# Editing a helical minibinder against a DUF2730 family protein

The starting design was an 81-residue minibinder, two helices joined by a loop, lying along the helices of a DUF2730 family protein.

Target sequence: MNDILDFIQKHWAIVMAIGGSVWTYFWLTMDSKYARKSDVSDLRKAIAENEKNLSEIKGELRHLPTTADVADLRLSISEMKGETKALNATVRSLIHQVELLVEKEVTKE

Starting binder: DPVEEILEEIRAYLRREAERIIKVAAKILDLLNNRNFPDPEAEKRIERKLEKIKIGLDRLIEATVKYLEPKLREIERRINA

In silico complex, binder last:
């Protein structure tokens, strides 16, 4: 499908322009104390809130007697915890890939 | 706007990943509604927290997009300079 190729072509052009990444690094470092601190805090808060809600659900289960229905519920909550951890890992991987893209444009120059 | 297109692709990708979590949450709600559990107040608390998880997934996705946008905008600016 051409949509993926169009994305790669646009991404390629963006990659080539990163040659000024040293200047971008200094600029981003200065601004990151004010704007990025807020953006990182929002991201960290969102991850922490999801983990807190999962922990609280797990806590609700520990007071229940073990029956087949409670066991099925525990398995499903464990599955949801696993999927949430996978999403958090996907987010971290995506962020890392974007940061590597910036670094690769530096090294090409 | 190529950056907005990239951000929408990222948003769609993360929403597809989050759909697996939403499907498990729906399965948990089905278990709570169709089985006998000995503590109906615990069931209500679990249901409320599942809704909070759905909201939290949306917040995580938007916080990720918000974090990435200035990095992608800077790359675009360098390309167009």
């Amino acid at each position: 499908m051409n949509d993926i190729l169009d994305f790669i072509q646009k991404h390629w052009a963006i990659v080539m322009a990163i040659g000024g990444s040293v200047w971008t690094y200094f600029w981003l470092t200065m601004d990151s104390k004010y704007a990025r601190k807020s953006d990182v805090s929002d991201l960290r808060k969102a991850i922490a809130e999801n983990e807190k809600n999962l922990s609280e659900i797990k806590g609700e289960l520990r007071h229940l007697p073990t029956t087949a229905d409670v066991a099925d519920l525990r398995l499903s909550i464990s599955e949801m915890k696993g999927e949430t951890k996978a999403l958090n890992a996907t987010v971290r991987s995506l962020i890392h890939q974007v940061e590597l893209l910036v670094e690769k444009e530096v090294t090409k120059e | 706007d190529p950056v907005e297109e990239i951000l929408e692709e990222i948003r769609a990708y993360l929403r597809r990943e989050a759909e697996r979590i939403i499907k498990v949450a729906a399965k948990i709600l089905d278990l709570l509604n169709n089985r006998n559990f000995p503590d109906p107040e615990a069931e209500k608390r679990i249901e409320r927290k599942l809704e909070k998880i759905k909201i939290g997934l949306d917040r995580l996705i938007e916080a990720t997009v918000k974090y990435l946008e200035p990095k992608l905008r800077e790359i675009e600016r360098r390309i167009n300079a």

Target residues are labelled as such throughout; all others belong to the binder. On the first helix, I21, I28 and L32 covered a hydrophobic strip including target L73, I77, M80 and L87. The second helix ran from target E60 and I57 to target V98 and V102, with salt bridges to acidic residues along the way. All structures and binding effects here are model predictions, so experiments might show something different.

## 1. L31Y and N36K

The short version for L to Y at position 31 and N to K at position 36: worse predicted binding. L31 had rested against target D72 and L73, while loop residue N36 only grazed target D69. The candidate could not be placed reliably, so crowding by the larger tyrosine is only a guess. The starting design remained the current lead.

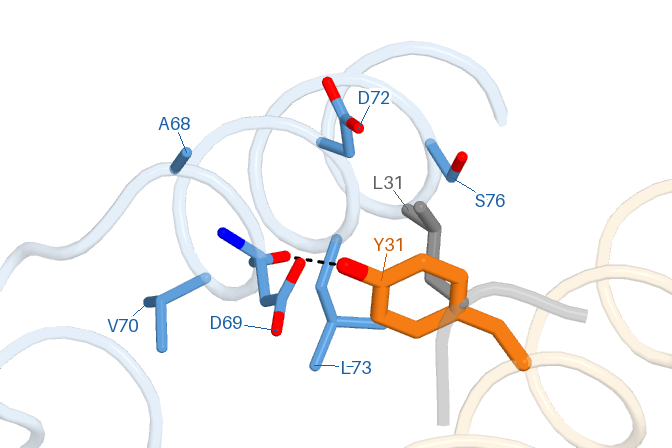
L to Y at position 31, with the old side chain gray, the new one orange, and target residues including D72 and L73 blue. Here and below, any dashes link polar atoms that lie close in one sampled model; the description keeps to bonds found in a majority of the models.

## 2. I10V, L50K, K71F and R78N

Placed in the current lead, I to V at position 10, L to K at 50, K to F at 71 and R to N at 78 shifted predicted binding sharply downward. No dependable pose emerged. L50 had contacted target I57 and M80, and a charge between those hydrophobic side chains is one plausible cost.

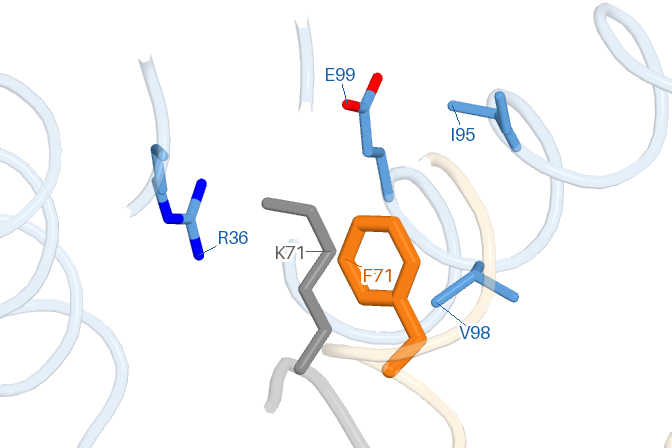
K to F at position 71 near target I95, V98 and E99, with the candidate overlaid on the earlier pose.

## 3. A42R and K49Y

Checked in silico, A to R at position 42 with K to Y at position 49 looked like a large upgrade. A42 had hardly reached target E60; R42 formed a salt bridge with it, hydrogen-bonded to its backbone and touched target L64. Y49 gave up a salt bridge to target E56 but lay across target N53, E56 and I57. Arginine's reach and tyrosine's broad ring may both have helped. This became the current lead.

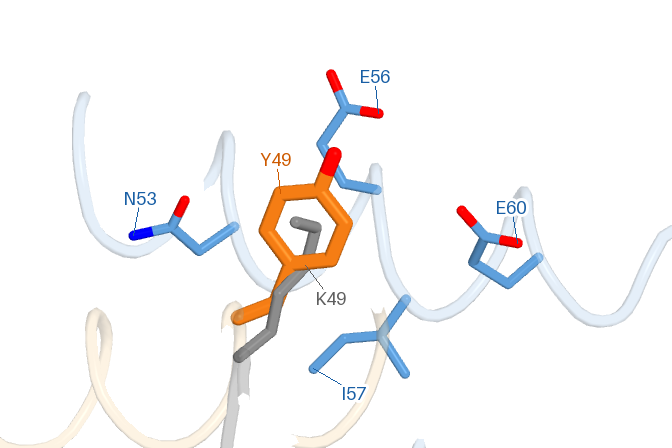
K to Y at position 49, beside target N53, E56, I57 and E60.

## 4. E17S and L60Y

The verdict on E to S at position 17 and L to Y at position 60: much worse predicted binding. Position 17 only brushed target L87 either way. Y60 kept leucine's contacts with target A46, I47, L87 and V91, adding target L43 and a hydrogen bond to target N88. Those gains don't explain the loss, though the ring may have been too bulky.

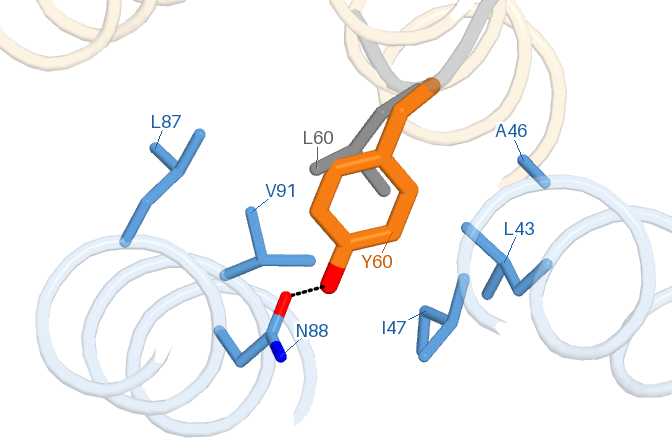
L to Y at position 60, among target L43, I47, L87, N88 and V91.

## 5. E9Y, L14W, R20K and F37V

Putting E to Y at position 9, L to W at 14, R to K at 20 and F to V at 37 into the current lead greatly weakened predicted binding. L14 had touched target V91, and F37 target D69, V70 and L73. Enlarging one and shrinking the other may have spoiled the fit, but the new arrangement was uncertain.

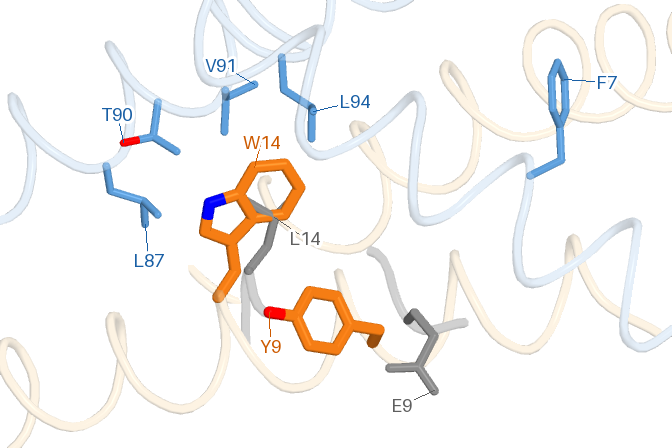
L to W at position 14 and E to Y at position 9, with target F7, V91 and L94.

## 6. R35E and R42Y

Modelled together, R to E at position 35 and R to Y at position 42 looked like a major downgrade. The arginines had formed salt bridges with target D69 and E60, respectively. There was no trustworthy pose, but losing both positive charges beside an acidic surface probably hurt.

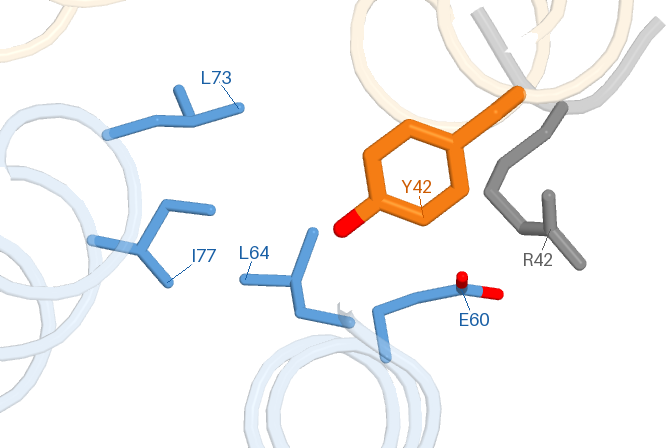
R to Y at position 42, near target E60 and L64.

## 7. E9L and G56A

In short, for E to L at position 9 and G to A at position 56: binding was predicted to be much weaker. Position 9 had no lasting target contact either way. G56 had skimmed target A46 and N50, whereas A56 pressed on target E49, and R42 lost its backbone hydrogen bond to target E60. The added methyl may have nudged the helix.

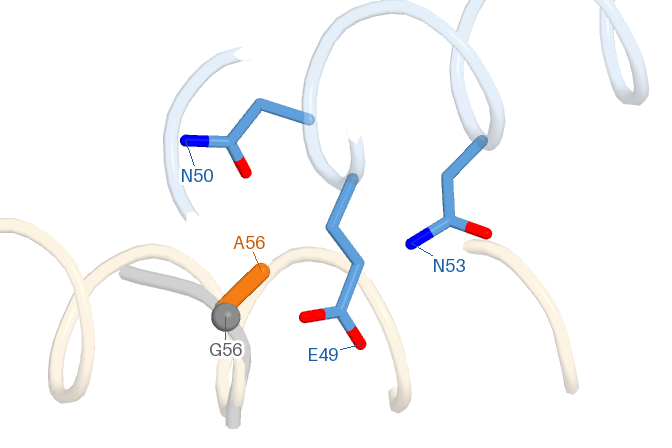
G to A at position 56, beside target E49, N50 and N53.

## 8. Y13R, R20K, A25I and N36A

Added to the current lead, Y to R at position 13, R to K at 20, A to I at 25 and N to A at 36 shifted predicted binding favorably. R13 and K20 retained contact with target T90 and E83, respectively, and A36 grazed target D69. I25 settled against target M80, which alanine had scarcely reached; I53 also gained that methionine, and L14 gained target L87. Fuller hydrophobic packing is a reasonable explanation, though no edit was isolated. All four were carried forward.

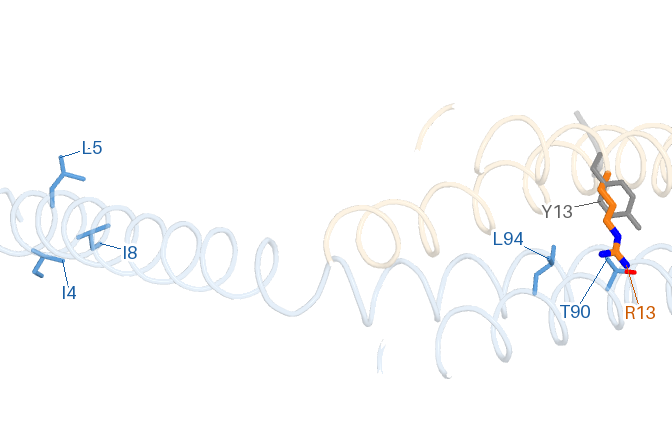
Y to R at position 13, with target I4, L5, I8, T90 and L94.

## 9. E17I, R45Y, G56A and K66S

In silico, E to I at position 17, R to Y at 45, G to A at 56 and K to S at 66 looked like a steep downgrade. E17 had hydrogen-bonded to target T90, while R45 and K66 had paired with target E60 and D42. Removing those polar partners may have mattered, but no reliable pose was available to check.

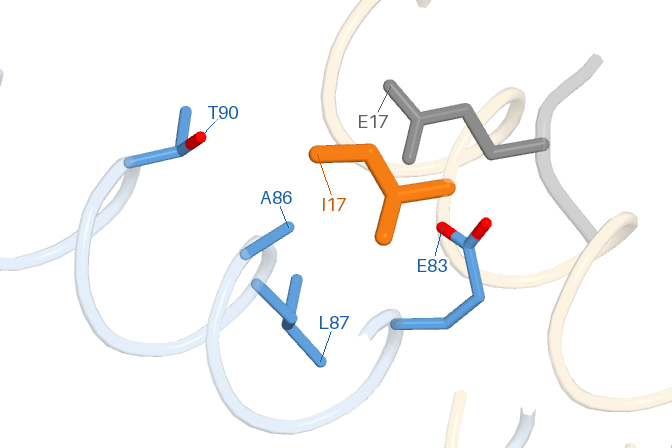
E to I at position 17, near target E83, A86, L87 and T90.

## 10. E17M and V24T

The short version for E to M at position 17 and V to T at position 24: far worse computed binding. M17 traded the hydrogen bond to target T90 for packing against target A86, L87 and T90. T24 stayed on target E79 and M80, but I21 lost target M80. Both the missing bond and a hydroxyl beside methionine could have contributed.

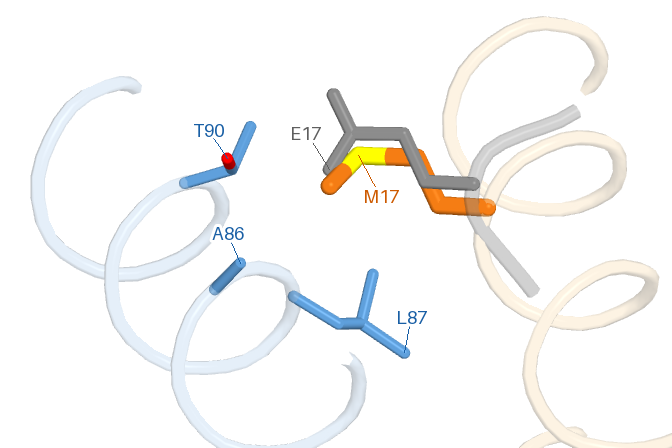
E to M at position 17 by target A86, L87 and T90, with the old binder overlaid on the new pose.

## 11. E17D, I21V, R42E and R45K

In the current lead, E to D at position 17, I to V at 21, R to E at 42 and R to K at 45 cut predicted binding heavily. The shorter D17 lost the hydrogen bond to target T90, and V21 lost target M80 and L87. E42 hydrogen-bonded to target H63 but sat near target E60, probably repelling it, and K45 made no salt bridge there.

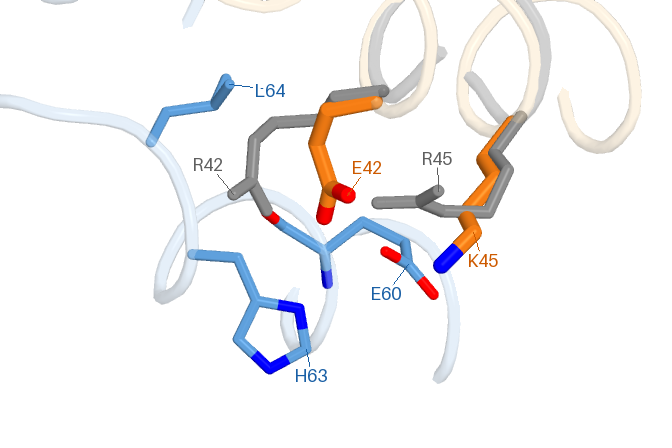
R to E at position 42 and R to K at position 45 by target E60, H63 and L64, with the old binder overlaid on the new pose.

## 12. L68F and R78W

Checked computationally, L to F at position 68 with R to W at position 78 looked like a big downgrade. F68 kept target V98 but exchanged target I95 for target L94. W78 lost arginine's contacts with target E105 and V106, and T64 left target V91. The larger rings apparently fitted this end poorly.

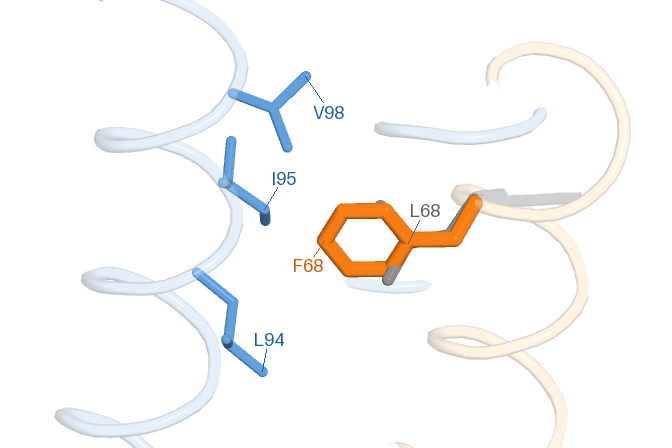
L to F at position 68 by target L94, I95 and V98, with the old binder overlaid on the new pose.

## 13. F37W, R45E, I53L and K66N

The verdict on F to W at position 37, R to E at 45, I to L at 53 and K to N at 66: much worse modelled binding. W37 and L53 each changed some packing partners. E45 put a like charge against target E60, and N66 lost the salt bridge to target D42, suggesting an electrostatic penalty.

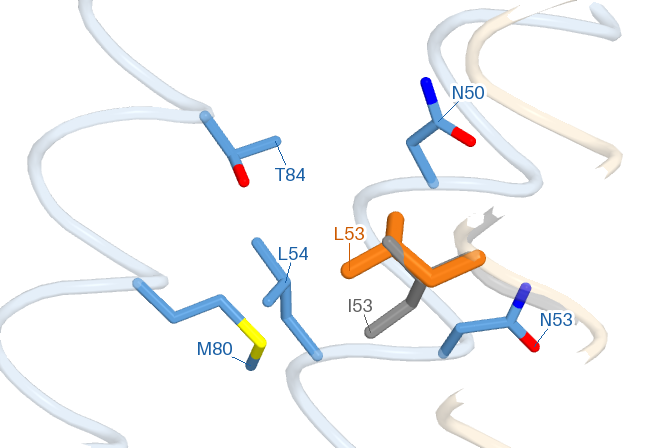
I to L at position 53 by target N50, N53, L54 and M80, with the old binder overlaid on the new pose.

## 14. L14N, I28L, L32Y and A63K

Introducing L to N at position 14, I to L at 28, L to Y at 32 and A to K at 63 moved predicted binding far below the current lead. All four had been packing residues, with L14 covering target L87, T90, V91 and L94. Added polarity may have disrupted that packing, though the candidate's placement was unresolved.

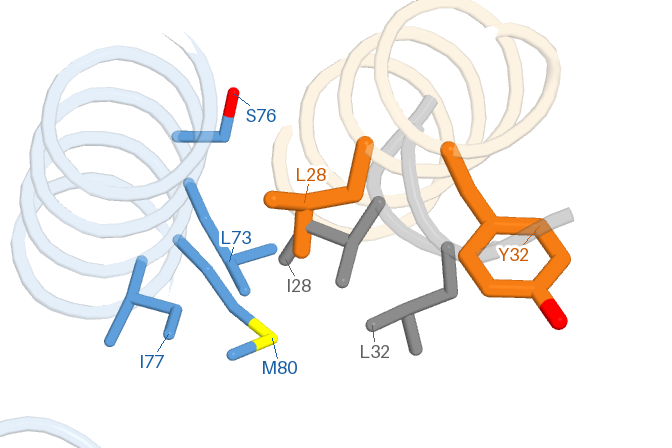
I to L at position 28 and L to Y at position 32 by target L73, I77 and M80, overlaid on the earlier pose.

## 15. R35E and Y49I

When modelled, R to E at position 35 with Y to I at position 49 looked like a large downgrade. E35 lost the salt bridges to target D69 and D72, while I49 kept target E56 and I57 but lost target N53. Charge reversal and reduced coverage were both plausible causes.

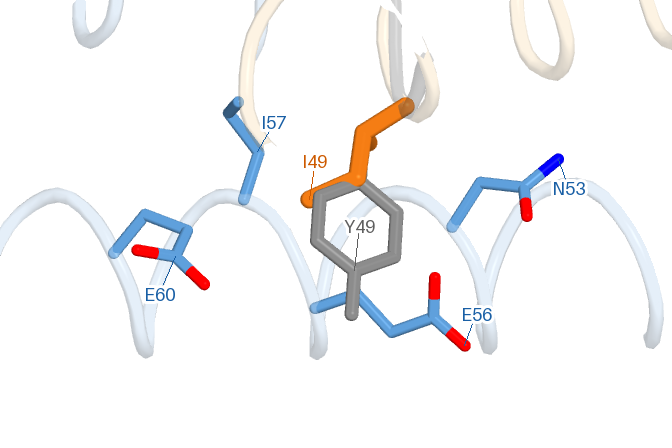
Y to I at position 49 by target N53, E56 and I57, with the old binder overlaid on the new pose.

## 16. R42A and G56A

In short, for R to A at position 42 and G to A at position 56: binding was predicted to be far weaker. A42 lost both the salt bridge and the hydrogen bond to target E60, and A56 again met target E49. Either edit could have been responsible.

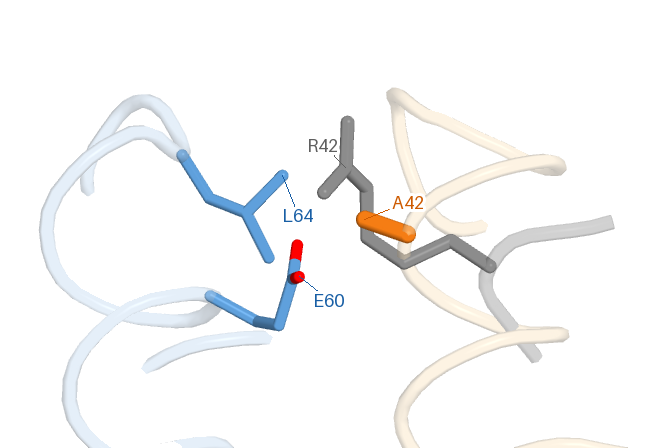
R to A at position 42, beside target E60 and L64.

## 17. F37L and E76V

Placed in the current lead, F to L at position 37 and E to V at position 76 improved predicted binding. In the loop, L37 kept target L73 and exchanged target L64 for target L61, perhaps fitting between those leucines better than a flat ring. Position 76 made no persistent target contact either way, although an indirect contribution was possible. Both edits were kept.

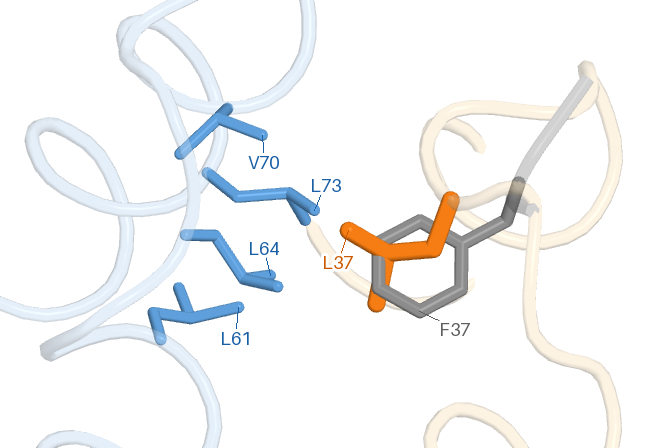
F to L at position 37, among target L61, L64, V70 and L73.

## 18. R45Y, K52E, R59L and K66Q

Checked in silico, R to Y at position 45, K to E at 52, R to L at 59 and K to Q at 66 looked like a severe downgrade. K52 had touched target N53, and the other three had formed salt bridges with target E60, E49 and D42. No convincing pose resulted; losing so much positive charge was a likely reason.

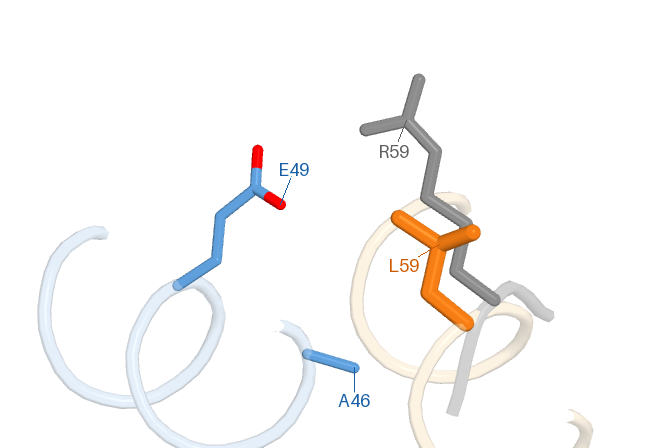
R to L at position 59 by target A46 and E49, overlaid on the earlier pose.

## What the predictions favor

Candidate 17 was the best overall, with far better predicted binding than the start and a confidently modelled interface. It combined the edits from candidates 3, 8 and 17.

Final binder: DPVEEILEEIRARLRREAEKIIKVIAKILDLLNNRALPDPEREKRIERYLEKIKIGLDRLIEATVKYLEPKLREIVRRINA

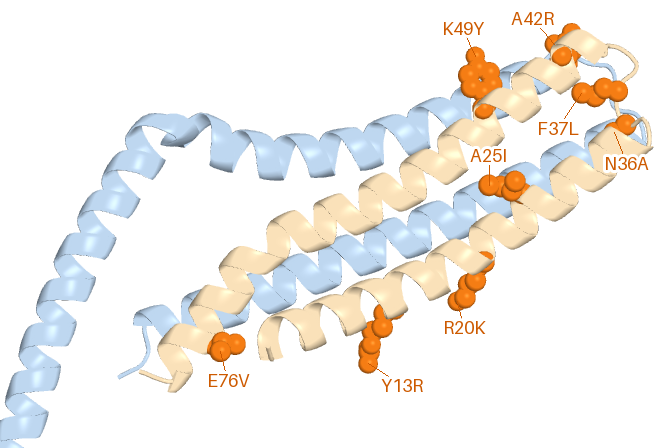
The final complex, with the target pale blue, the binder pale orange and side chains changed from the start as orange spheres.

Since edits always came in groups, preferences at single positions are inferences. The predictions favor aliphatic side chains at L14, I21, I25, I28, L37, L50, I53, L60 and L68, covering the hydrophobic strip from target L73 through M80 to V98. They also favor positive charges facing the target's acids, notably R42 and R45 at target E60, R59 at target E49 and K66 at target D42, along with tyrosine at 49 over target E56 and I57.

They argue against acids facing target E60, polar groups in the hydrophobic strip and large rings at 14, 60 or 68. Glycine looks safer at 56, since every candidate with alanine there fared much worse.